Engineer: An arginine on one of the target's strands faces a cluster of acidic side chains on the binder's first helix. The target is a GreA/GreB transcription elongation factor C-terminal domain-containing protein from a Halobacteriovoraceae bacterium, and the binder is a 63-residue minibinder.

Target sequence: MRMKAEIKKQLLEKNQKELNSLKETLKTSENLVQKGDLKSDGKYDTRATEANYLADGLRQRLNDLEHERLLLEDLPLRDLTSKDEVCIGAMVKIEHNHQKRWYYISPTSGGSLLNIEGEALMVISVFSPIGREILDLTQNDEFEVEINDQTRLYKILDIK

Starting design: QNFEDYSEDFLEELFLEMIYSVPELRAMAERGDPEGAFDFVKEKYGMEGELFEKFKEFVRENL

What kind of evidence do we have?

Analyst: Every structure and every effect of a swap is computed, with nothing measured.

Engineer: Is a design with E12A, E17L and E61F predicted to bind less well than the start?

Analyst: Yes, far less well, and no reliable pose emerges. The binder's Glu12 pairs with that arginine, target Arg152, while its Glu17 hydrogen-bonds to target Ser128 and the Ser125 backbone. Alanine and leucine side chains cannot make those bonds, a plausible cause. Binder position 61 only grazes the target.

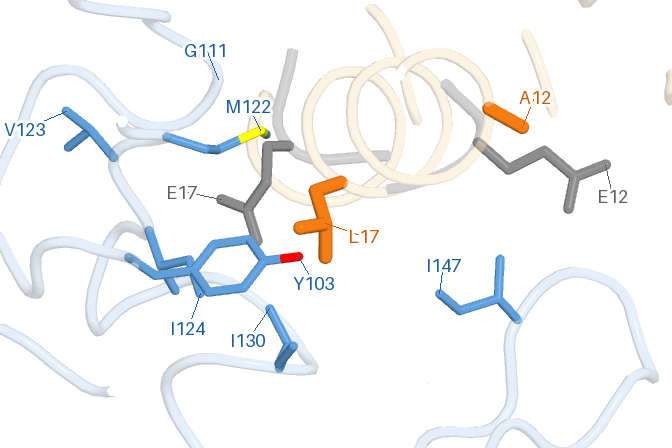
E17L and E12A near target Ile124 and Ile147, with old side chains gray, new ones orange and target residues blue. These views use one predicted model apiece and draw its polar contacts as dashes; the text goes by what most predictions agree on, which may be fewer bonds.

Engineer: Is predicted binding preserved with F3A, D9I and E13L?

Analyst: No, it's reduced. The binder's Ala3 loses phenylalanine's contact with target Leu113, and its Ile9 gives up the salt bridge to target Arg152. Leucine at 13 keeps glutamate's packing, but cannot pair with that arginine or hydrogen-bond to target Tyr103 and Tyr154.

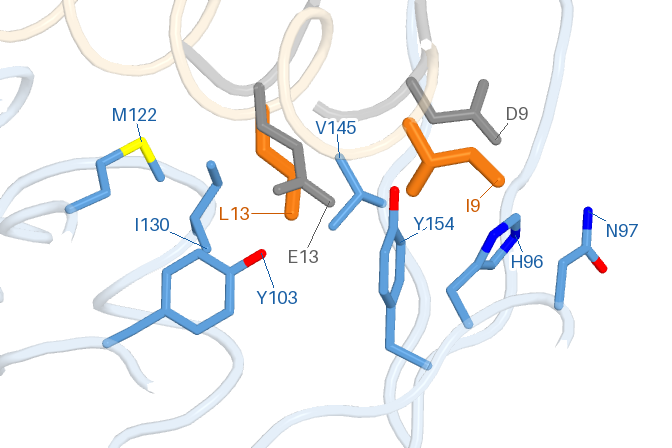
E13L and D9I with target His96, Tyr103 and Tyr154.

Engineer: Does E12D, L14N and E17R together retain, exceed or fall short of the start's predicted binding?

Analyst: It falls far short, with no dependable pose. The binder's Leu14 lies against target Gly111 and Met122, probably a poor home for polar asparagine. Position 12 loses reach, and 17 trades a hydrogen-bond acceptor for a long, positive donor.

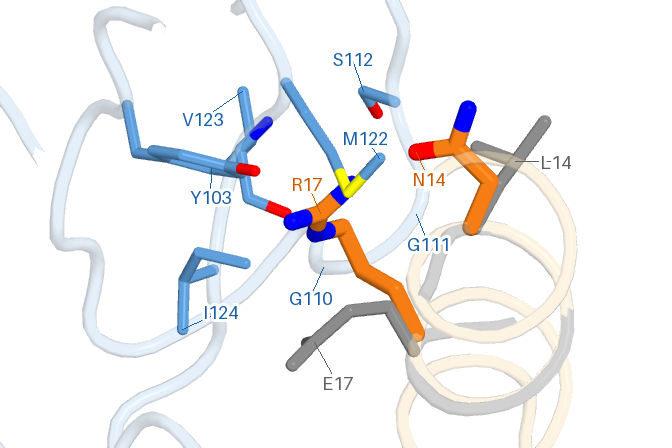
E17R and L14N, overlaid on the earlier pose, near target Gly111, Met122 and Ile124.

Engineer: Are L16D and S21K tolerated without loss of predicted affinity?

Analyst: No, much is lost, and the binder finds no convincing placement. Aspartate puts charge where leucine covers target Pro129 and Ile147. Lysine may also be too long where the binder's Ser21 bonds to the backbone of target Gly110.

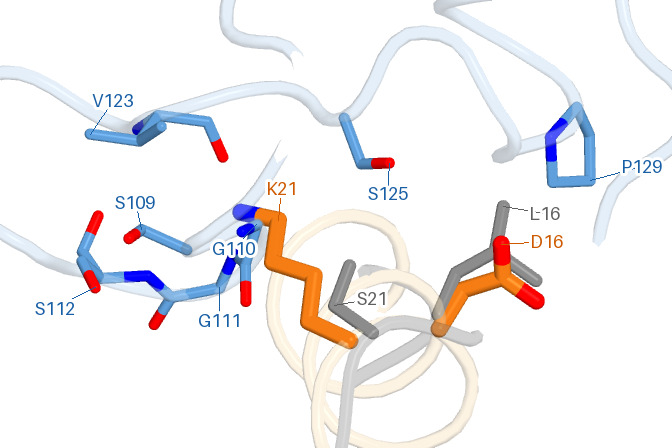
S21K and L16D, overlaid on the earlier pose, near target Gly110 and Pro129.

Engineer: Would you expect better or worse binding after L14V, Y20W and E61T?

Analyst: Neither, it should be similar, so the start stays. The binder's Val14 still touches target Met122, exchanging Gly111 for Leu113. Tryptophan rests on target Ser128 and Pro129 as tyrosine does, and threonine remains peripheral. Both packing positions seem to allow some variation in size.

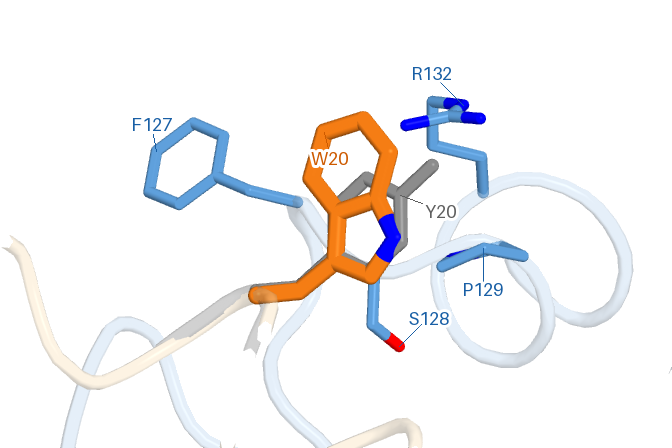
Y20W beside target Ser128 and Pro129.

Engineer: What's your verdict on Y20F with K54R?

Analyst: Favourable; predicted binding goes up, and both swaps carry forward. Phenylalanine keeps the packing on target Ser128 and Pro129, shedding a hydroxyl that has no evident target partner. Binder position 54 stays off the interface, and the binder's Ser21 loses its hydrogen bond, so the contacts don't explain the gain.

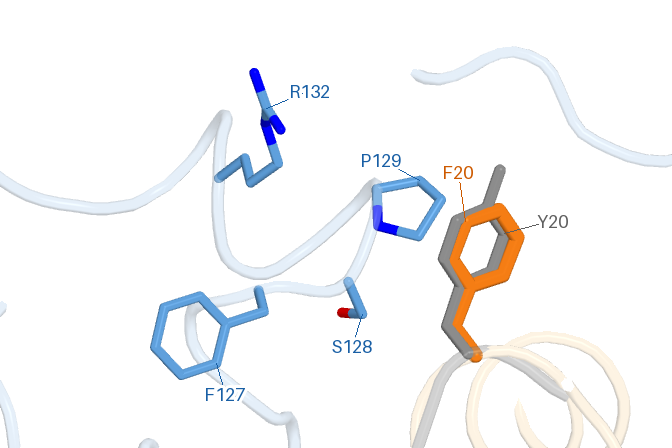
Y20F with target Phe127, Ser128 and Pro129.

Engineer: Should F10K, F20Y and N62L bind less well than the best design so far?

Analyst: Yes, far less well in the prediction, which settles on no pose. The binder's Phe10 packs against target Arg101, Leu113 and Met122, so lysine would bring positive charge to an arginine and a greasy patch. Leu62 forfeits the binder's side-chain bonding to target Asn148, and the hydroxyl returns at 20.

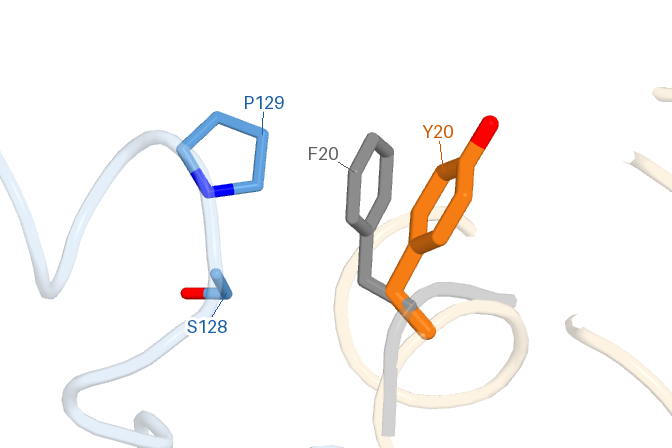
F20Y, overlaid on the earlier pose, beside target Ser128 and Pro129.

Engineer: Do N2F and K44F preserve predicted binding?

Analyst: No, it drops. The binder's Phe2 gains contact with target Leu113, and its Phe44 trades lysine's salt bridge with target Glu18 for packing on Leu22 and Leu58. Meanwhile, the binder's Tyr6 leaves target Ala120. The new packing may not repay these losses, though neither swap is isolated.

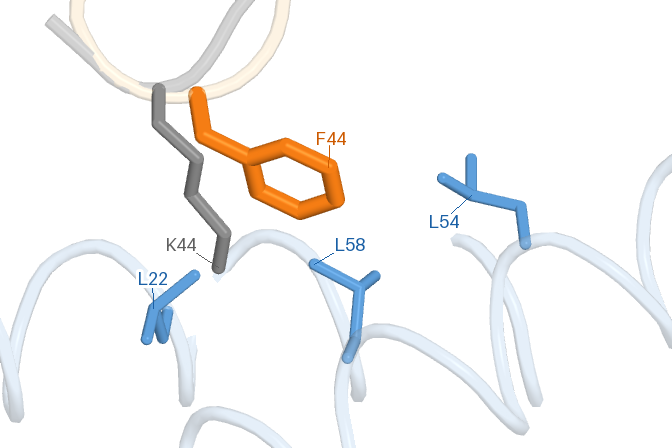
K44F, with the old binder overlaid on the new pose, near target Leu22 and Leu58.

Engineer: How do L14K, E17K and E61A compare with the best design so far?

Analyst: Predicted binding falls far short, without a credible pose. One lysine puts charge against target Leu113 and Met122. The other cannot accept hydrogen bonds from the target's Ser125 and Ser128 region as glutamate can. The swap at peripheral binder position 61 probably matters less.

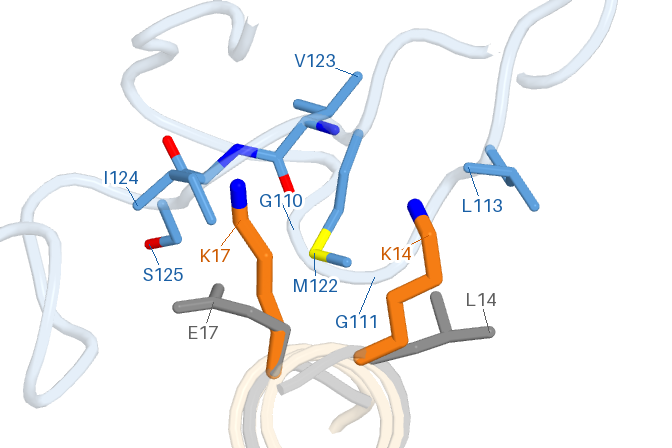
E17K and L14K, overlaid on the earlier pose, near target Leu113, Met122 and Ser125.

Engineer: Is the pair E17T and F20Y tolerated?

Analyst: No, predicted affinity falls sharply. Threonine still packs on target Ile124 but, perhaps too short, misses the hydrogen bonds to Ser125 and Ser128. The binder's Tyr20 keeps only target Pro129, and its Glu24 loses a salt bridge to target Arg61.

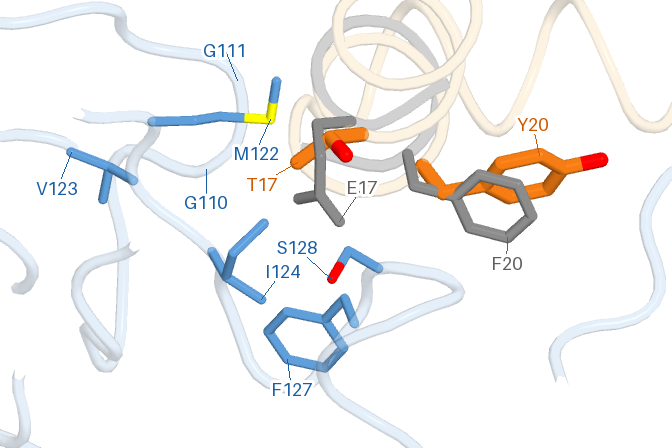
E17T and F20Y with target Ile124, Phe127 and Ser128.

Engineer: Better or worse after E12Q, E43K and E61R?

Analyst: Better, by prediction, and all three carry forward. Glutamine replaces the salt bridge to target Arg152 with a hydrogen bond and packs on Ile147, so charge seems optional at binder position 12. The binder's Phe3 also gains target Leu114 and Ala120. Neither new basic residue holds a target contact, and the credit can't be divided.

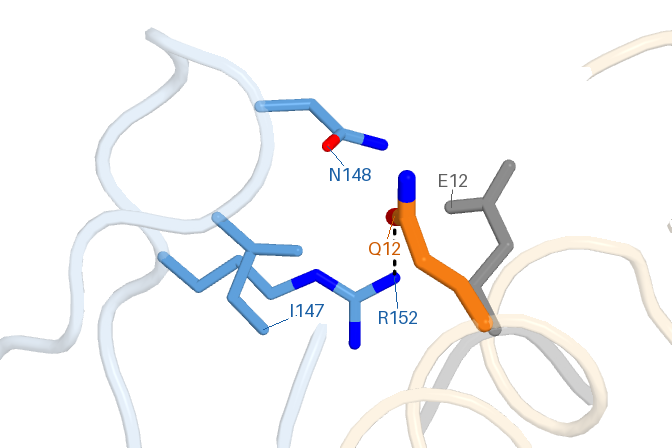
E12Q among target Ile147, Asn148 and Arg152.

Engineer: What verdict would you give Q1L, F3E and E13S?

Analyst: Unfavourable; predicted binding plunges, and the pose is unresolved. Glutamate replaces a ring on target Leu113, Leu114 and Ala120. Serine is probably too short to reach target Tyr103, Tyr154 and Arg152 as the binder's Glu13 does. The binder's Gln1 bonds through its backbone, which leucine could in principle preserve.

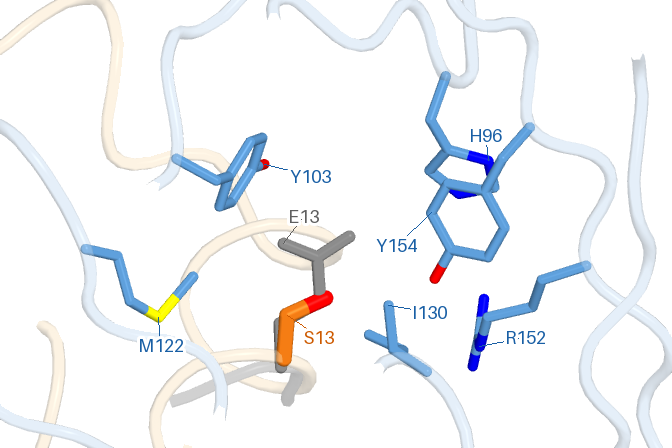
E13S with target Tyr103, Arg152 and Tyr154.

Engineer: Is the design with F20Y, M28L and R61E expected to bind less well?

Analyst: Yes, less well. Tyrosine keeps the ring's contacts with target Ser128 and Pro129, binder position 28 stays off the interface, and the binder's Glu61 merely brushes target Asn148. These contacts explain little, although the binder's Phe3 does lose its packing elsewhere.

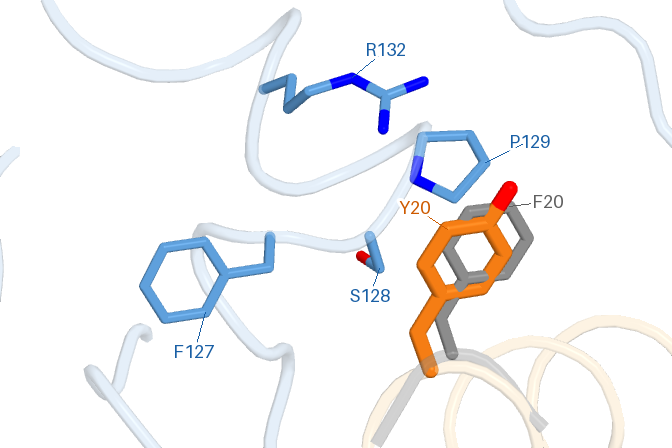
F20Y next to target Ser128, Pro129 and Arg132.

Engineer: Is predicted binding preserved with Q12Y, L14M and M18Y?

Analyst: No, it's greatly reduced. The binder's Tyr12 packs on target Ile147 and Arg152 but loses glutamine's hydrogen bond. Its Met14 keeps leucine's partners, and its Tyr18 settles onto target Gly111. The binder's Phe3 comes away too, so added bulk may disturb the fit.

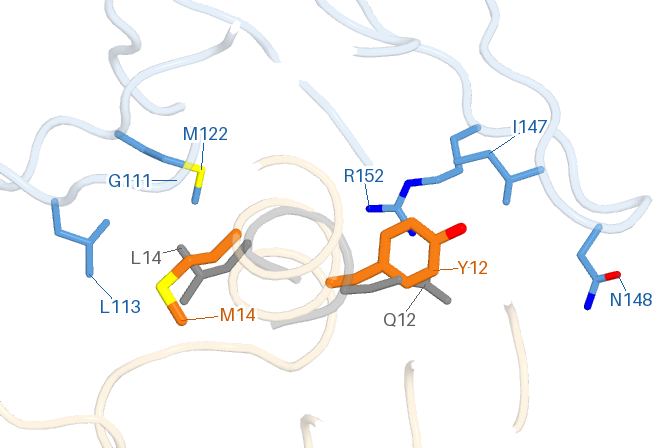
L14M and Q12Y with target Leu113, Met122, Ile147 and Arg152.

Engineer: Would F3Y, D5S and E17V retain, exceed or fall short of the best design so far?

Analyst: They fall short in the prediction, and the pose shifts. The binder's Tyr3 leaves the patch around target Leu113, and its Ser5 loses aspartate's salt bridge to target Arg101. Valine only skims the surface, with none of glutamate's bonds to target Ser125 and Ser128.

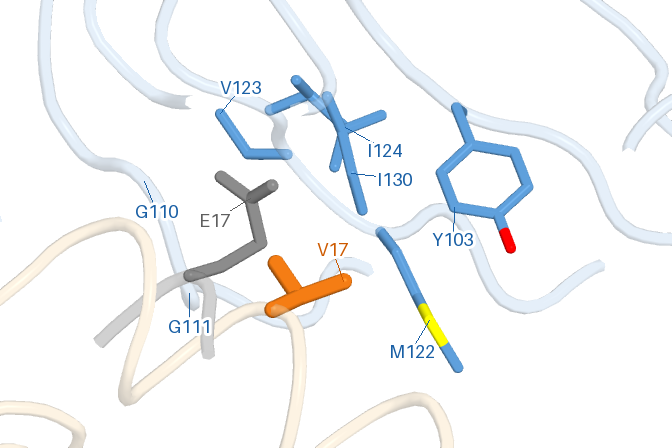
E17V near target Gly111, Met122 and Ile124.

Engineer: Can the binder take D9W, F10Y and L16V without losing predicted affinity?

Analyst: No, it loses a great deal and moves on the target. Tryptophan touches target Asn97 and Arg152 without aspartate's polar bonds, and the binder's Glu13 also loses its salt bridge to that arginine. The binder's Tyr10 and Val16 keep their predecessors' partners, which points tentatively to the broken polar network.

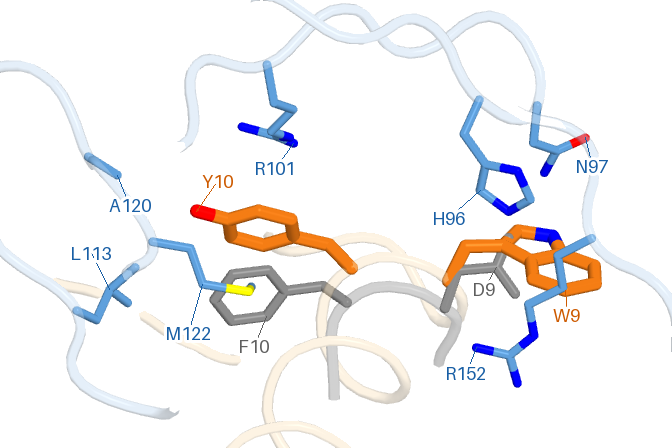
D9W and F10Y with target Asn97, Arg101, Leu113 and Arg152.

Engineer: Would binding be better or worse after E13A, L16T and E24D?

Analyst: Much worse, as modelled. Alanine keeps only target Met122, abandoning glutamate's bonds to Tyr103, Tyr154 and Arg152. Threonine holds target Pro129 but loses Ile147. The binder's Asp24 preserves the salt bridge to target Arg61, making it the least likely cause.

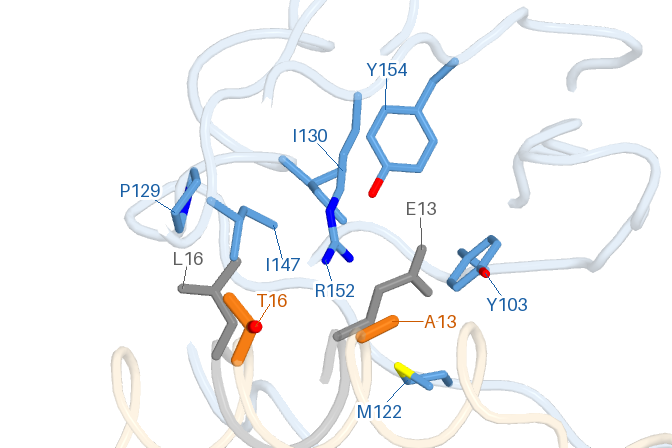
E13A and L16T with target Tyr103, Met122, Pro129 and Ile147.

Engineer: And your verdict on E13M with F20L?

Analyst: Unfavourable; predicted binding drops steeply, leaving no trustworthy pose. Methionine has glutamate's reach but lacks its carboxylate for the target's tyrosines and Arg152. Leucine removes the flat ring from target Pro129. Either could contribute.

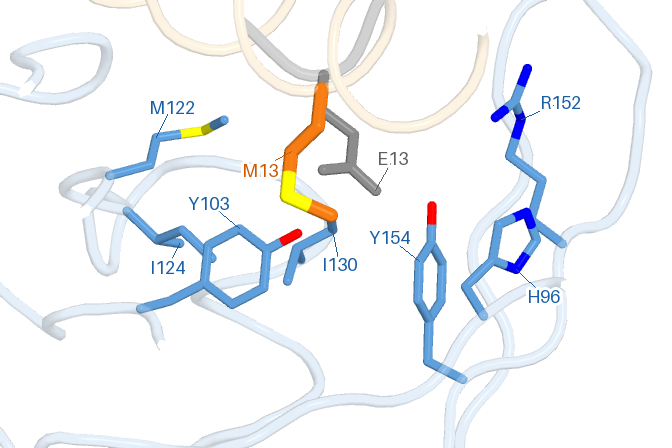
E13M with target Tyr103, Ile130, Arg152 and Tyr154.

Engineer: Is the design with A37I and K44F predicted to bind less well than the best design so far?

Analyst: No, it binds better in the prediction, and both swaps stay. The binder's Phe44 gives up the salt bridge to target Glu18 but packs on Glu18 and Leu22. Its Ile37 makes no lasting target contact. K44F fares worse alongside N2F on an earlier design, so its value may depend on its companions.

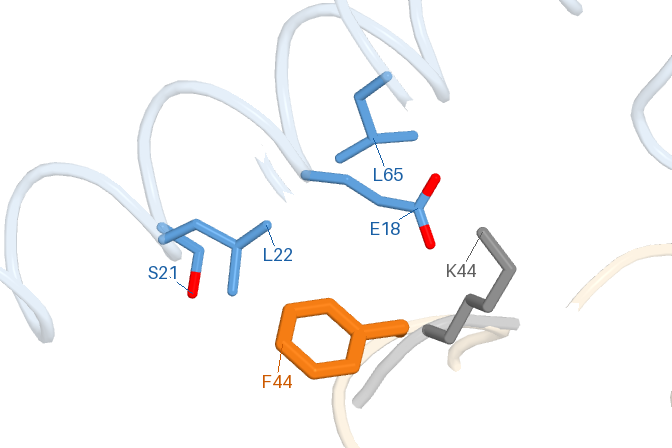
K44F beside target Glu18, Ser21 and Leu22.

Engineer: Which design is best overall?

Analyst: That last one, combining E12Q, Y20F, A37I, E43K, K44F, K54R and E61R. Its interface is confidently modelled, and it is predicted to bind far better than the start.

Final sequence: QNFEDYSEDFLQELFLEMIFSVPELRAMAERGDPEGIFDFVKKFYGMEGELFERFKEFVRRNL

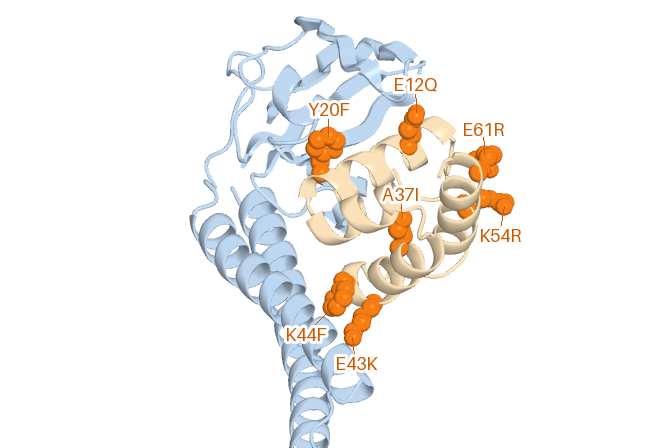
The final complex, with the target pale blue, the binder pale orange and side chains that differ from the start as orange spheres.

Engineer: So what does this target want from a binder?

Analyst: The predictions favor a first helix with well-placed acids: Asp9 for target Arg152, Glu13 for that arginine plus Tyr103 and Tyr154, and Glu17 for Ser125 and Ser128. Every design replacing one fares worse, though always alongside other swaps. Binder position 12 can be a neutral glutamine.

Around those, they favor nonpolar binder residues: Phe3 and Phe10 by target Leu113, leucine or valine at 14 on Met122, Leu16 on Pro129 and Ile147, and a ring at 20 on Pro129, with phenylalanine in the best designs. The binder's Phe44 can add packing on target Leu22, depending on context. They argue against putting charge on these nonpolar patches, or exchanging the key acids for greasy, short or positive side chains, even when packing survives.